Client: My target is a phage tail assembly protein, or possibly one domain of it: MAITAEAPRGGLVEELGGISYTFVLRIKEIERFEDKHRGVFEFWDSFFERSSKPTSTEIKDLLALGLVGGGLKDQEADAIIEDCSPADYLRLYQIAQAVLGIAFMPDAFASEPKKKVTRKSKQGLKSVK

My starting binder is this nanobody: QVQLQESGGGLVQAGGSLRLSCAASGNISGIFYSGWYRQAPGKEREFVASIFSGGSTYYADSVKGRFTISRDNAKNTVYLQMNSLKPEDTAVYYCAVVTVRRGPIPIFEKYWGQGTQVTVSS

The predicted pose of the binder on its target:
Amino acid sequence: MAITAEAPRGGLVEELGGISYTFVLRIKEIERFEDKHRGVFEFWDSFFERSSKPTSTEIKDLLALGLVGGGLKDQEADAIIEDCSPADYLRLYQIAQAVLGIAFMPDAFASEPKKKVTRKSKQGLKSVK
Amino acid sequence: QVQLQESGGGLVQAGGSLRLSCAASGNISGIFYSGWYRQAPGKEREFVASIFSGGSTYYADSVKGRFTISRDNAKNTVYLQMNSLKPEDTAVYYCAVVTVRRGPIPIFEKYWGQGTQVTVSS
């Protein structure tokens, strides 16, 4: 299931406990995070601020939601993240920041950009908080 | 290393308009997004608006419909058009840029300008 392959568009593949997992945050996962915690952009900014830093619960919940977006069920995702120790926290923090950044701009992180037959300019989606 | 220069602040009467500019220089490849933040006396710095390199924009609820963020890639400059200004918009406005370096896991760094004062009088 966690097969060594390139991450999907908008996703990140990282190892936890020697097993590769796919993290993807789509709008549905982002909305679930915001329902429990704070606005996702405010949360993203908190990685860079001295005050209001991400809490361990926010990091763990974001990563579990990333695993759900990557195909796992809620209980499986929670179990994986709950098995991590405090020694893993800095890595979890970095993964959470990266997966959220990738979700904001998936095409900027593709491992090899595909050649497109046609390129369309799309209006950006506005995020309302 | 990225250097940011804000300009366009000043004193304006309520209901008026200002346009802030933020020129980026230095090692500007890899800019992921640019944003505006503000800090009023005695308050924490707060998010105002952002624009990602792909063009998507986000606004704080308090400024939606009145402020517009935009970018001129040829000049490496980000703008904040502020209309219908209110006394509560009075603050030091800071430009910020986040850069990203690619790798097995991306690394993000944030850079700040020096700030420009906006004062809205009644």
């Amino acid at each position: 299931m966690a097969i060594t392959a390139e991450a999907p568009r908008g996703g990140l593949v990282e190892e936890l406990g020697g097993i590769s997992y796919t993290f993807v945050l789509r709008i549905k996962e982002i909305e679930r995070f915001e329902d429990k915690h704070r606005g996702v952009f405010e949360f993203w900014d908190s990685f860079f601020e001295r005050s209001s830093k991400p809490t361990s619960t926010e990091i763990k919940d974001l990563l579990a939601l990333g695993l759900v977006g990557g195909g796992l069920k809620d209980q499986e995702a929670d179990a994986i993240i709950e098995d991590c120790s405090p020694a893993d926290y800095l890595r979890l923090y970095q993964i959470a920041q990266a997966v959220l950044g990738i979700a904001f701009m998936p095409d900027a992180f593709a491992s090899e950009p595909k050649k497109k037959v046609t390129r369309k300019s799309k209006q950006g989606l506005k995020s309302v908080k | 290393q990225v250097q940011l220069q804000e300009s366009g602040g000043g004193l304006v009467q309520a209901g008026g308009s200002l346009r802030l500019s933020c020129a980026a220089s230095g090692n500007i490849s890899g800019i992921f997004y640019s944003g505006w933040y503000r800090q009023a006396p005695g308050k924490e710095r707060e998010f105002v608006a952002s624009i990602f390199s792909g063009g998507s924009t986000y606004y704080a609820d308090s400024v939606k419909g009145r402020f517009t963020i935009s970018r001129d890639n040829a000049k490496n400059t980000v703008y904040l058009q502020m209309n219908s200004l209110k006394p509560e918009d009075t603050a030091v406005y800071y430009c910020a840029v986040v850069t990203v370096r690619r790798g097995p896991i991306p690394i993000f760094e944030k850079y700040w300008g020096q700030g420009t004062q906006v004062t809205v009088s009644s």

Where do they meet?

Consultant: On a largely helical, hydrophobic patch. The target presents Phe41, Trp44 and Phe48 beside the acidic Asp45 and Glu49, along with a stretch running from Gln97 to Phe109. All of the nanobody's CDR loops take part, as does some framework. Numbering is sequential along each chain and follows no antibody scheme. Every structure and outcome here is computed, and none rests on measured binding.

Client: Each round is compared with the best design so far, the baseline. Tell me whether F52S/P106V leaves binding better or worse.

Consultant: Worse, by prediction. The binder's Phe52 in CDR2 lies against target Phe41, Phe104 and Met105, and its Pro106 in CDR3 against target Ala98, Ile102 and Phe109. The variant has no reliable pose. Losing the aromatic ring is a plausible cause, but the substitutions cannot be separated.

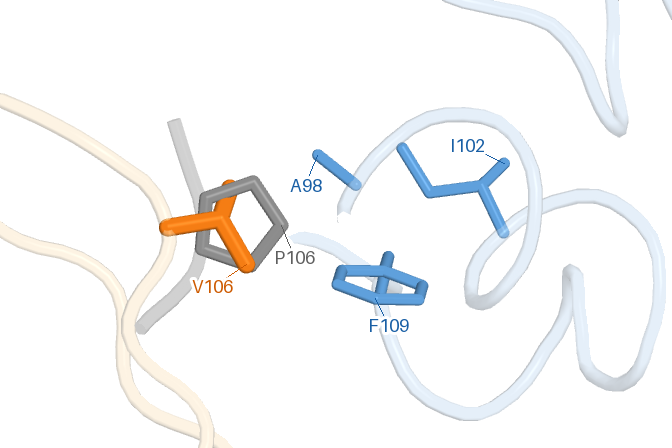
P106V near target Ala98, Ile102 and Phe109, with the old side chain gray, the new one orange and target residues blue. Each close-up shows one of several predicted models, with close polar atoms joined by dashes; the text goes by what most predictions agree on, which may be fewer bonds.

Client: Consider T57S. Does it raise, lower or preserve binding?

Consultant: It is predicted to preserve it. Neither threonine nor serine at this CDR2 position keeps in contact with the target, so removing a methyl group probably costs little. The baseline stays.

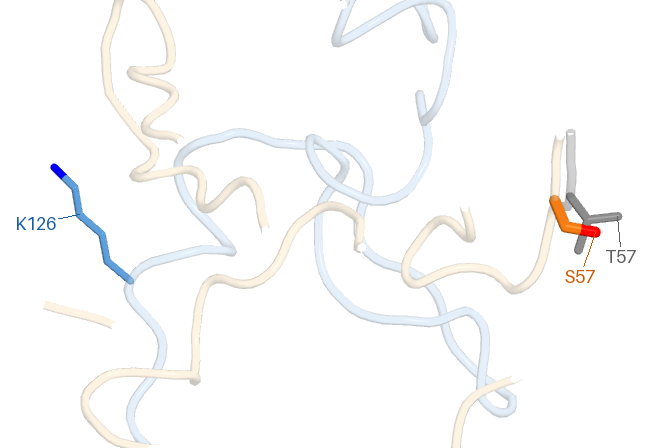
T57S with target Lys126.

Client: Describe how the S50D/Y58K variant binds compared with the baseline.

Consultant: More weakly, as modelled. In CDR2, Ser50 sits against target Phe41, while Tyr58 has no lasting contact. No dependable pose emerges for the variant. A carboxylate pressed against an aromatic face may be costly, though the lysine could also contribute.

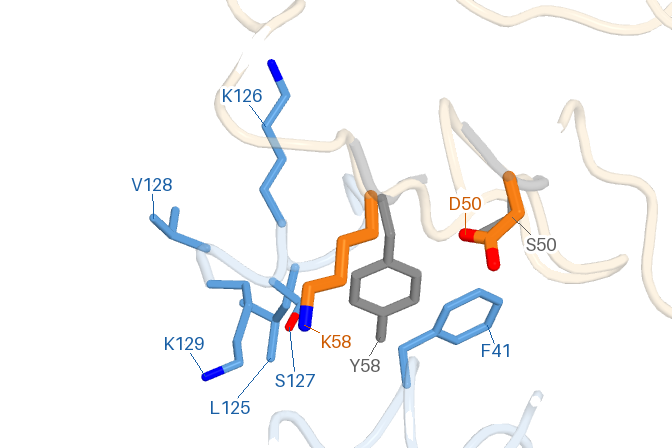
S50D/Y58K overlaid on the baseline pose, with target Phe41 and Leu125 through Lys129.

Client: Should I prioritize Y33I/Y58L when choosing which binders to make?

Consultant: No, predicted binding falls, and the placement becomes uncertain. Tyr33 in CDR1 rests on target Phe41 and Trp44 and hydrogen-bonds to Asp45. Isoleucine has neither ring nor hydroxyl, which makes it a likelier culprit than the substitution at the unengaged Tyr58.

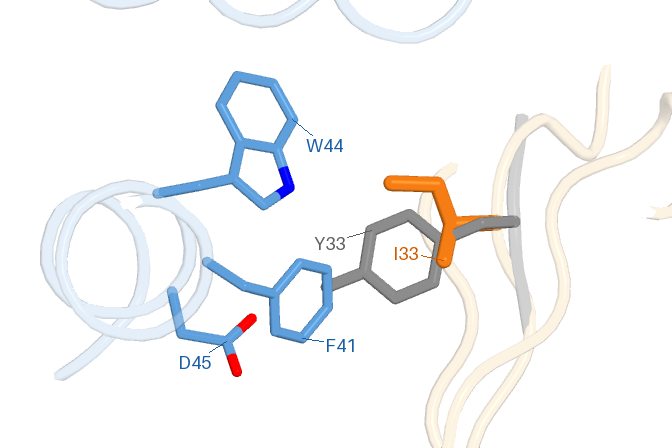
Y33I overlaid on the baseline pose, with target Phe41, Trp44 and Asp45.

Client: Is the P106L variant going to bind worse?

Consultant: No, it is predicted to bind far better and becomes the baseline. Leucine meets the same target residues as proline, Ala98, Ile102 and Phe109, but its longer side chain may fill that hydrophobic hollow more completely. The binder's Ile105 also reaches target Leu12, and its Phe108 reaches target Ala98, while its Tyr33, Phe47 and Ser50 lose touch with target Phe41.

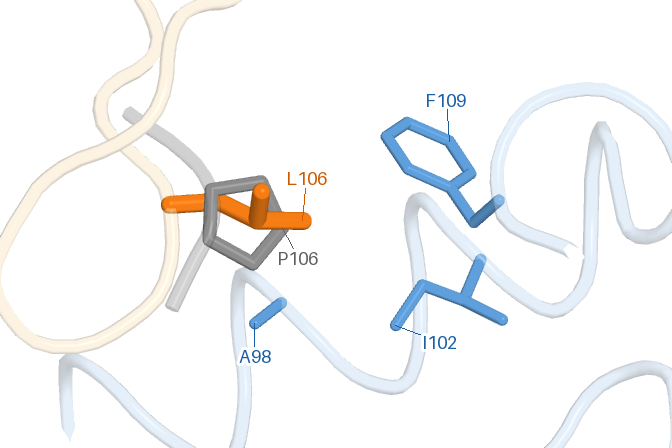
P106L with target Ala98, Ile102 and Phe109.

Client: Tell me whether K110R improves or weakens binding.

Consultant: It improves predicted binding and is carried forward. Lys110 in CDR3 forms salt bridges with target Asp45 and Glu49 and leans on Phe48. Arginine keeps all that and adds a hydrogen bond to the Phe48 backbone, probably because its guanidinium group can donate in more directions. The binder's Tyr33 and Phe47 return to target Phe41, while its Phe108 leaves target Ala98.

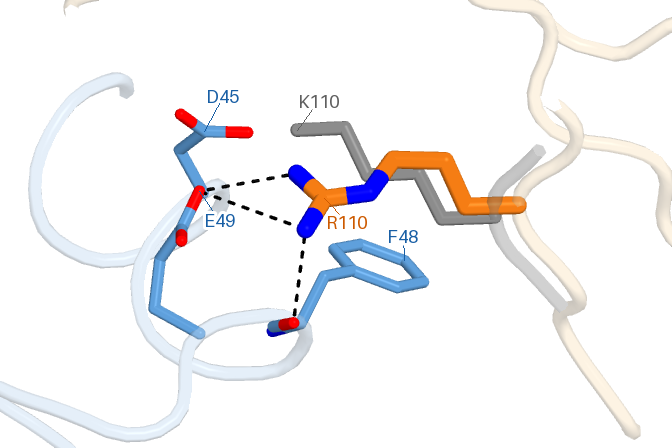
K110R with target Asp45, Phe48 and Glu49.

Client: Consider R110H. What does it do to binding?

Consultant: It lowers it sharply in the prediction, leaving no trustworthy pose. Histidine is shorter and mostly uncharged at neutral pH, so it presumably cannot maintain arginine's salt bridges to target Asp45 and Glu49.

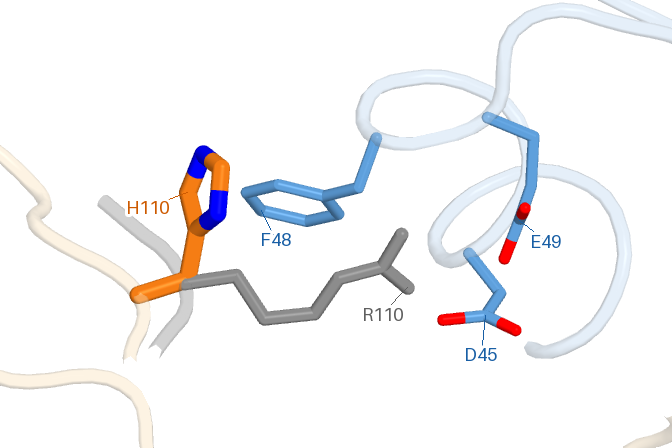
R110H overlaid on the baseline pose, with target Asp45, Phe48 and Glu49.

Client: Describe how the F52L variant compares with the baseline.

Consultant: It is expected to bind more weakly. Leucine still touches target Phe104 and Met105 but loses Phe41, and renewed contact between binder Phe108 and target Ala98 does not compensate. The site seems to need the ring's reach as well as its hydrophobicity.

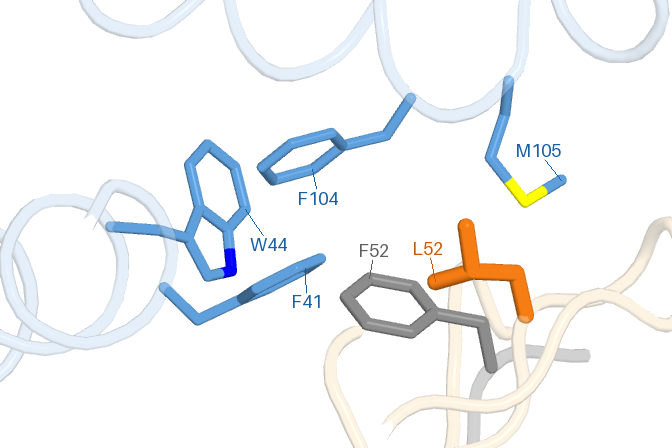
F52L with target Phe41, Trp44, Phe104 and Met105.

Client: Should I prioritize G54A?

Consultant: There is no particular reason to, since predicted binding is about unchanged. Glycine at this CDR2 position only grazes target Met105, and alanine does the same. The baseline stays.

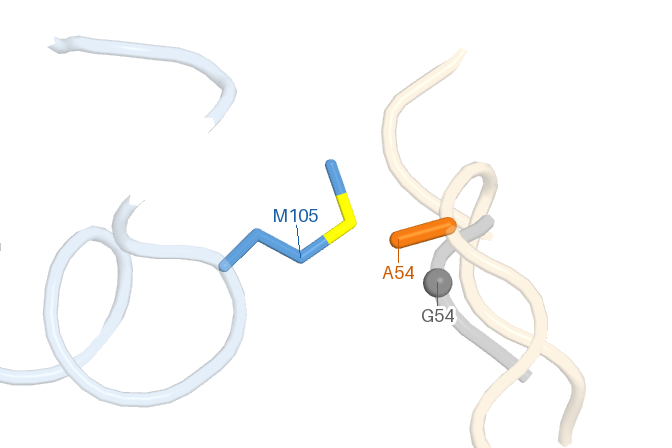
G54A with target Met105.

Client: Is the F52H/S53V variant going to bind worse?

Consultant: Yes, far worse by prediction, with no settled pose. Histidine puts a smaller, polar ring where Phe52 meets target Phe41, Phe104 and Met105, and valine replaces a serine touching Met105. The loss fits the earlier results at binder position 52, although valine may share responsibility.

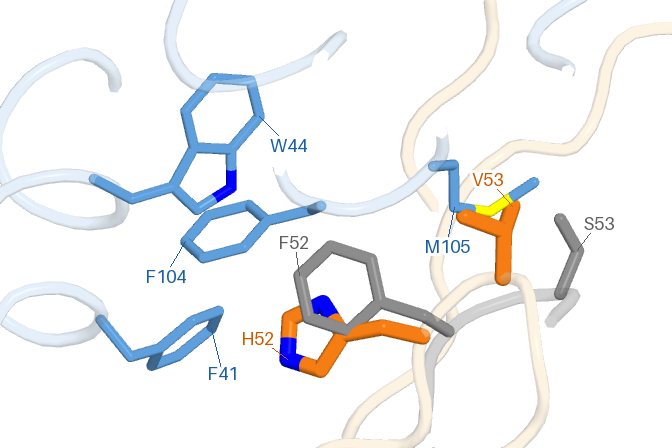
F52H/S53V overlaid on the baseline pose, with target Phe41, Trp44, Phe104 and Met105.

Client: Tell me whether F108N leaves binding better or worse.

Consultant: Much worse, as computed. The binder's Phe108 in CDR3 nestles against target Trp44, Phe48 and Gln97, and with asparagine no reliable pose is found. A small polar amide probably cannot cover that aromatic surface.

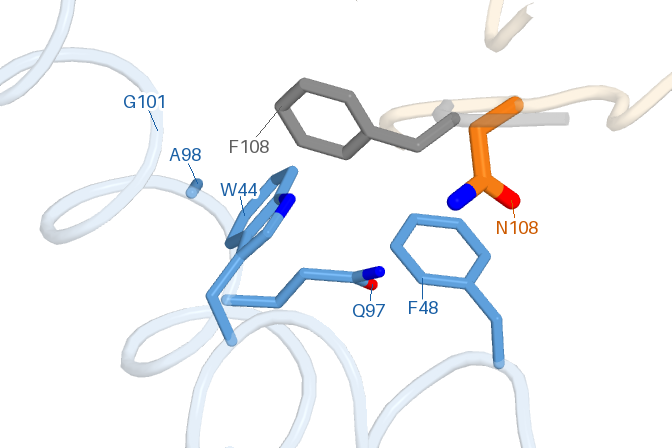
F108N overlaid on the baseline pose, with target Trp44, Phe48, Gln97, Ala98 and Gly101.

Client: Consider Y33L. Does it raise, lower or preserve binding?

Consultant: It greatly lowers predicted binding. In this baseline, Tyr33 lies on target Phe41 and Trp44 and hydrogen-bonds to Trp44. With leucine the nanobody docks differently, and the residue touches target Ala108 instead. Together with the isoleucine variant, this suggests that an aliphatic side chain cannot replace the ring and hydroxyl.

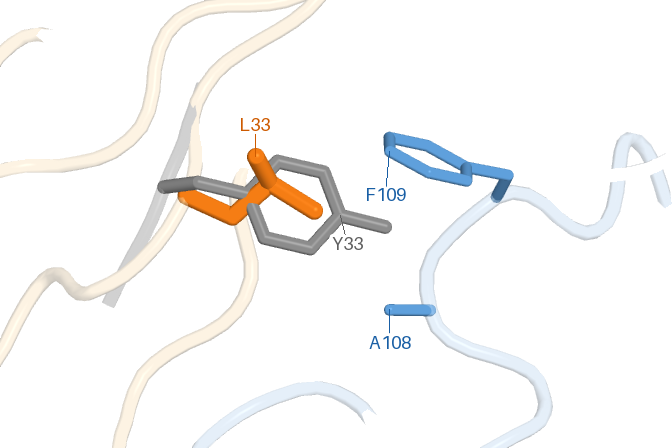
Y33L with target Ala108 and Phe109, the baseline binder overlaid on the variant's pose.

Client: Describe how the R102L variant binds.

Consultant: About as the baseline does, according to the prediction, so it is not adopted. Arg102 in CDR3 touches target Ala108 and Phe109 in the starting design, but has no persistent partner in this baseline. Leucine finds none either.

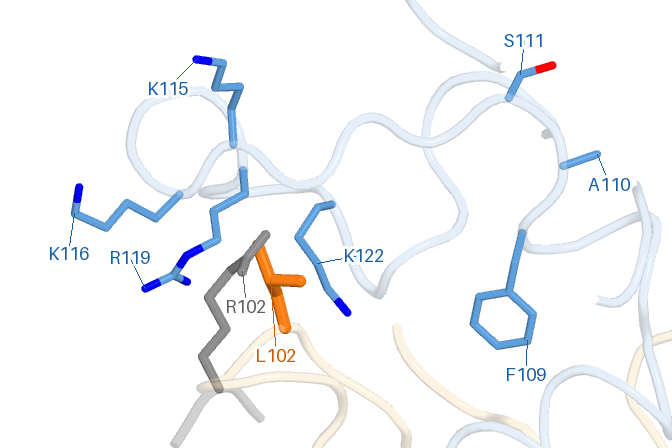
R102L with target Phe109, Ala110, Ser111 and nearby basic residues.

Client: Should I prioritize S56R/Y58L?

Consultant: Yes, predicted binding rises, and this becomes the baseline. In CDR2, Ser56 has no regular partner, whereas arginine is long enough to hydrogen-bond to the backbone of target Phe104. Tyr58 by now touches target Phe41, and leucine keeps that contact. Framework Arg45 gains a salt bridge to target Glu49, while binder Ser53 slips off target Met105. Neither substitution can be credited alone.

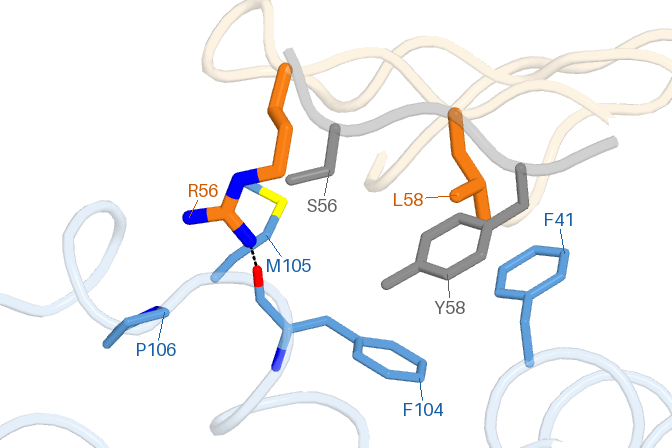
S56R/Y58L with target Phe41, Phe104, Met105 and Pro106.

Client: Is the R56M/I105R variant going to bind worse?

Consultant: Yes, far worse in the model, and in a different pose. Ile105 in CDR3 normally lies against target Leu12, Glu14, Gln94, Ile95 and Ala98. Arginine there ends up by target Lys122 and Gln123. The binder's Met56, which cannot make Arg56's hydrogen bond, occupies most of the vacated patch. That patch seems to prefer a nonpolar occupant, though either substitution could drive the rearrangement.

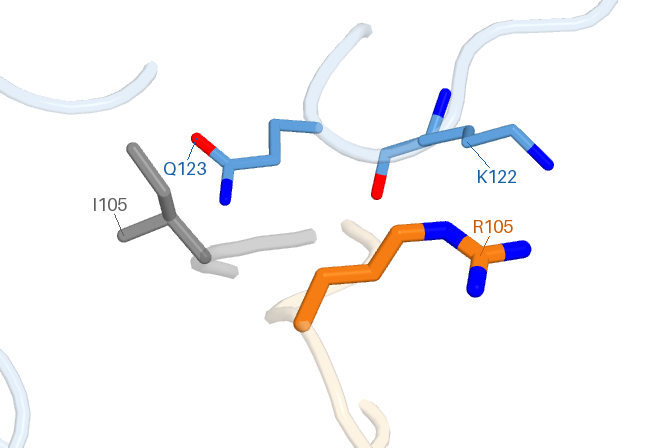
I105R with target Lys122 and Gln123, the baseline binder overlaid on the variant's pose.

Client: Tell me whether I105L/F108E helps or hurts binding.

Consultant: It is predicted to hurt badly, and no convincing pose remains. Glutamate brings a charge to where binder Phe108 meets target Trp44 and Phe48, echoing the loss with asparagine. Leucine is a mild replacement for Ile105, but its own effect is unknown.

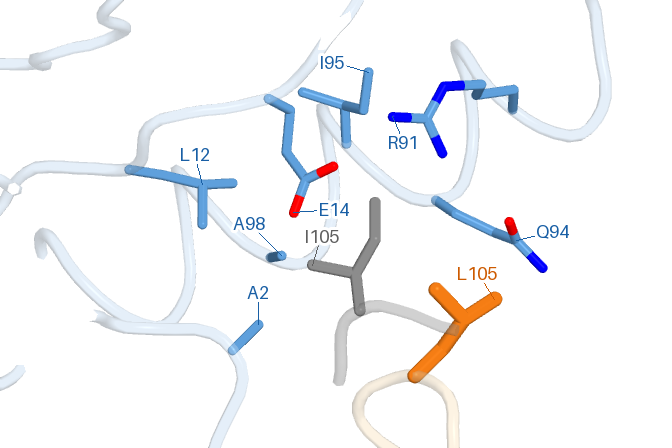
I105L overlaid on the baseline pose, with target residues including Leu12, Glu14, Gln94, Ile95 and Ala98.

Client: Consider V100F/P104S. What happens to binding?

Consultant: It drops steeply in the prediction. In CDR3, Val100 has no steady partner in this baseline, and phenylalanine gains contact with target Phe109. However, serine loses Pro104's faint touch on target Gln94, and binder Ile105 loses target Leu12. These small shifts hardly explain so large a drop. Added bulk or the loss of proline's rigidity may disturb the loop.

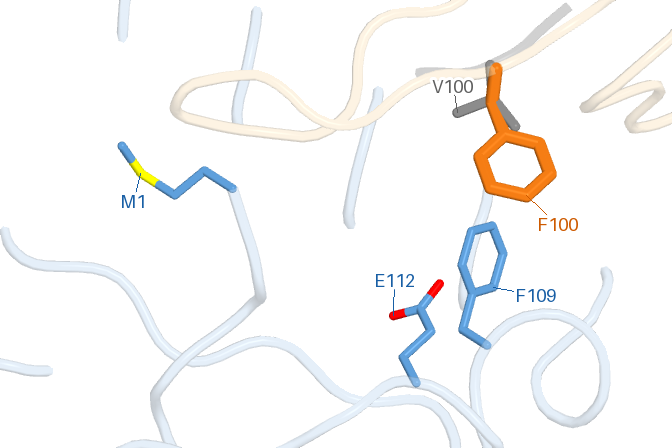
V100F with target Met1, Phe109 and Glu112.

Client: Describe how the G54N/R102L variant compares with the baseline.

Consultant: It is predicted to bind more tightly and is carried forward. Asn54 rests against target Met105, which glycine only brushes, and binder Ser53 regains that same partner. Leu102, like the arginine, stays unengaged. R102L alone is neutral on an earlier baseline, which points to asparagine, perhaps because it reaches further than glycine or alanine. It is not tested alone, however.

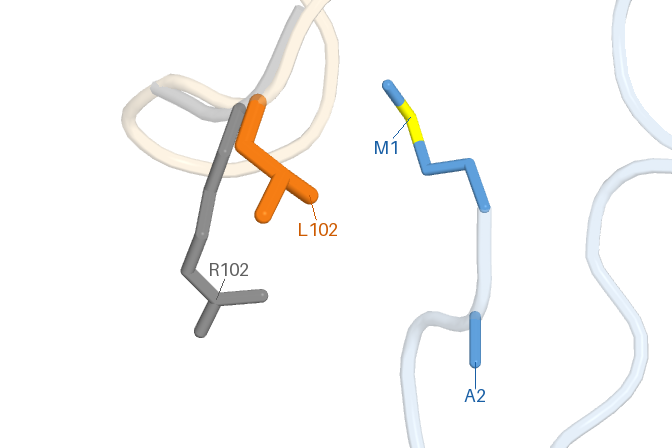
R102L with target Met1 and Ala2.

Client: Which design comes out best overall?

Consultant: That last one, G54N/S56R/Y58L/R102L/P106L/K110R relative to the start. It is predicted to bind far better than the starting nanobody, with a confidently modelled interface. Its sequence is: QVQLQESGGGLVQAGGSLRLSCAASGNISGIFYSGWYRQAPGKEREFVASIFSNGRTLYADSVKGRFTISRDNAKNTVYLQMNSLKPEDTAVYYCAVVTVRLGPILIFERYWGQGTQVTVSS

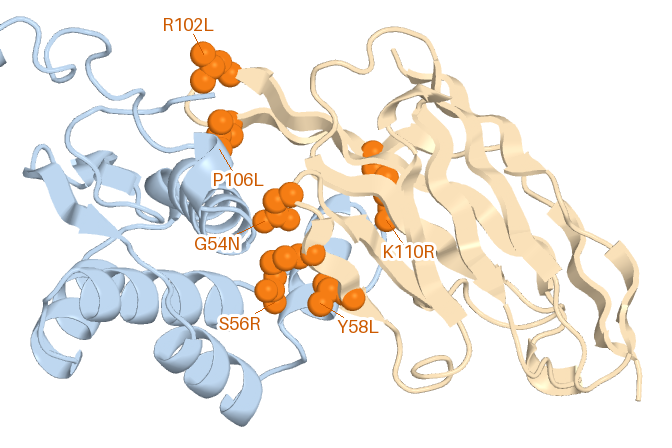
The whole final complex, with the target pale blue, the binder pale orange and side chains that differ from the start as orange spheres.

Client: So what does this target want from a binder?

Consultant: The predictions favor aromatic side chains over its aromatic core: binder Tyr33 on target Phe41 and Trp44, binder Phe52 across target Phe41, Phe104 and Met105, and binder Phe108 on target Trp44 and Phe48. The binder's Phe32 and Tyr37 also sit in the interface, though neither is varied.

In CDR3 they favor aliphatic side chains at 105 and 106. Isoleucine covers the patch around target Leu12 and Ile95, and leucine beside target Ala98, Ile102 and Phe109 gives the clearest predicted gain. At the acidic edge they favor a long, positive side chain at binder position 110, preferably arginine, which in the final design pairs with target Glu49 and bonds to the Phe48 backbone.

In CDR2, Asn54, Arg56 and Leu58 are favored only as parts of paired substitutions, and Arg56's hydrogen bond is not among the final design's steady contacts. Binder positions 57 and 102 tolerate the changes tried.

The predictions argue against replacing the rings at binder positions 33, 52 and 108 with smaller or more polar groups, and against histidine at 110. On the weaker evidence of paired substitutions, they also discourage charges at 50 or 105, and combining extra bulk at 100 with the loss of Pro104.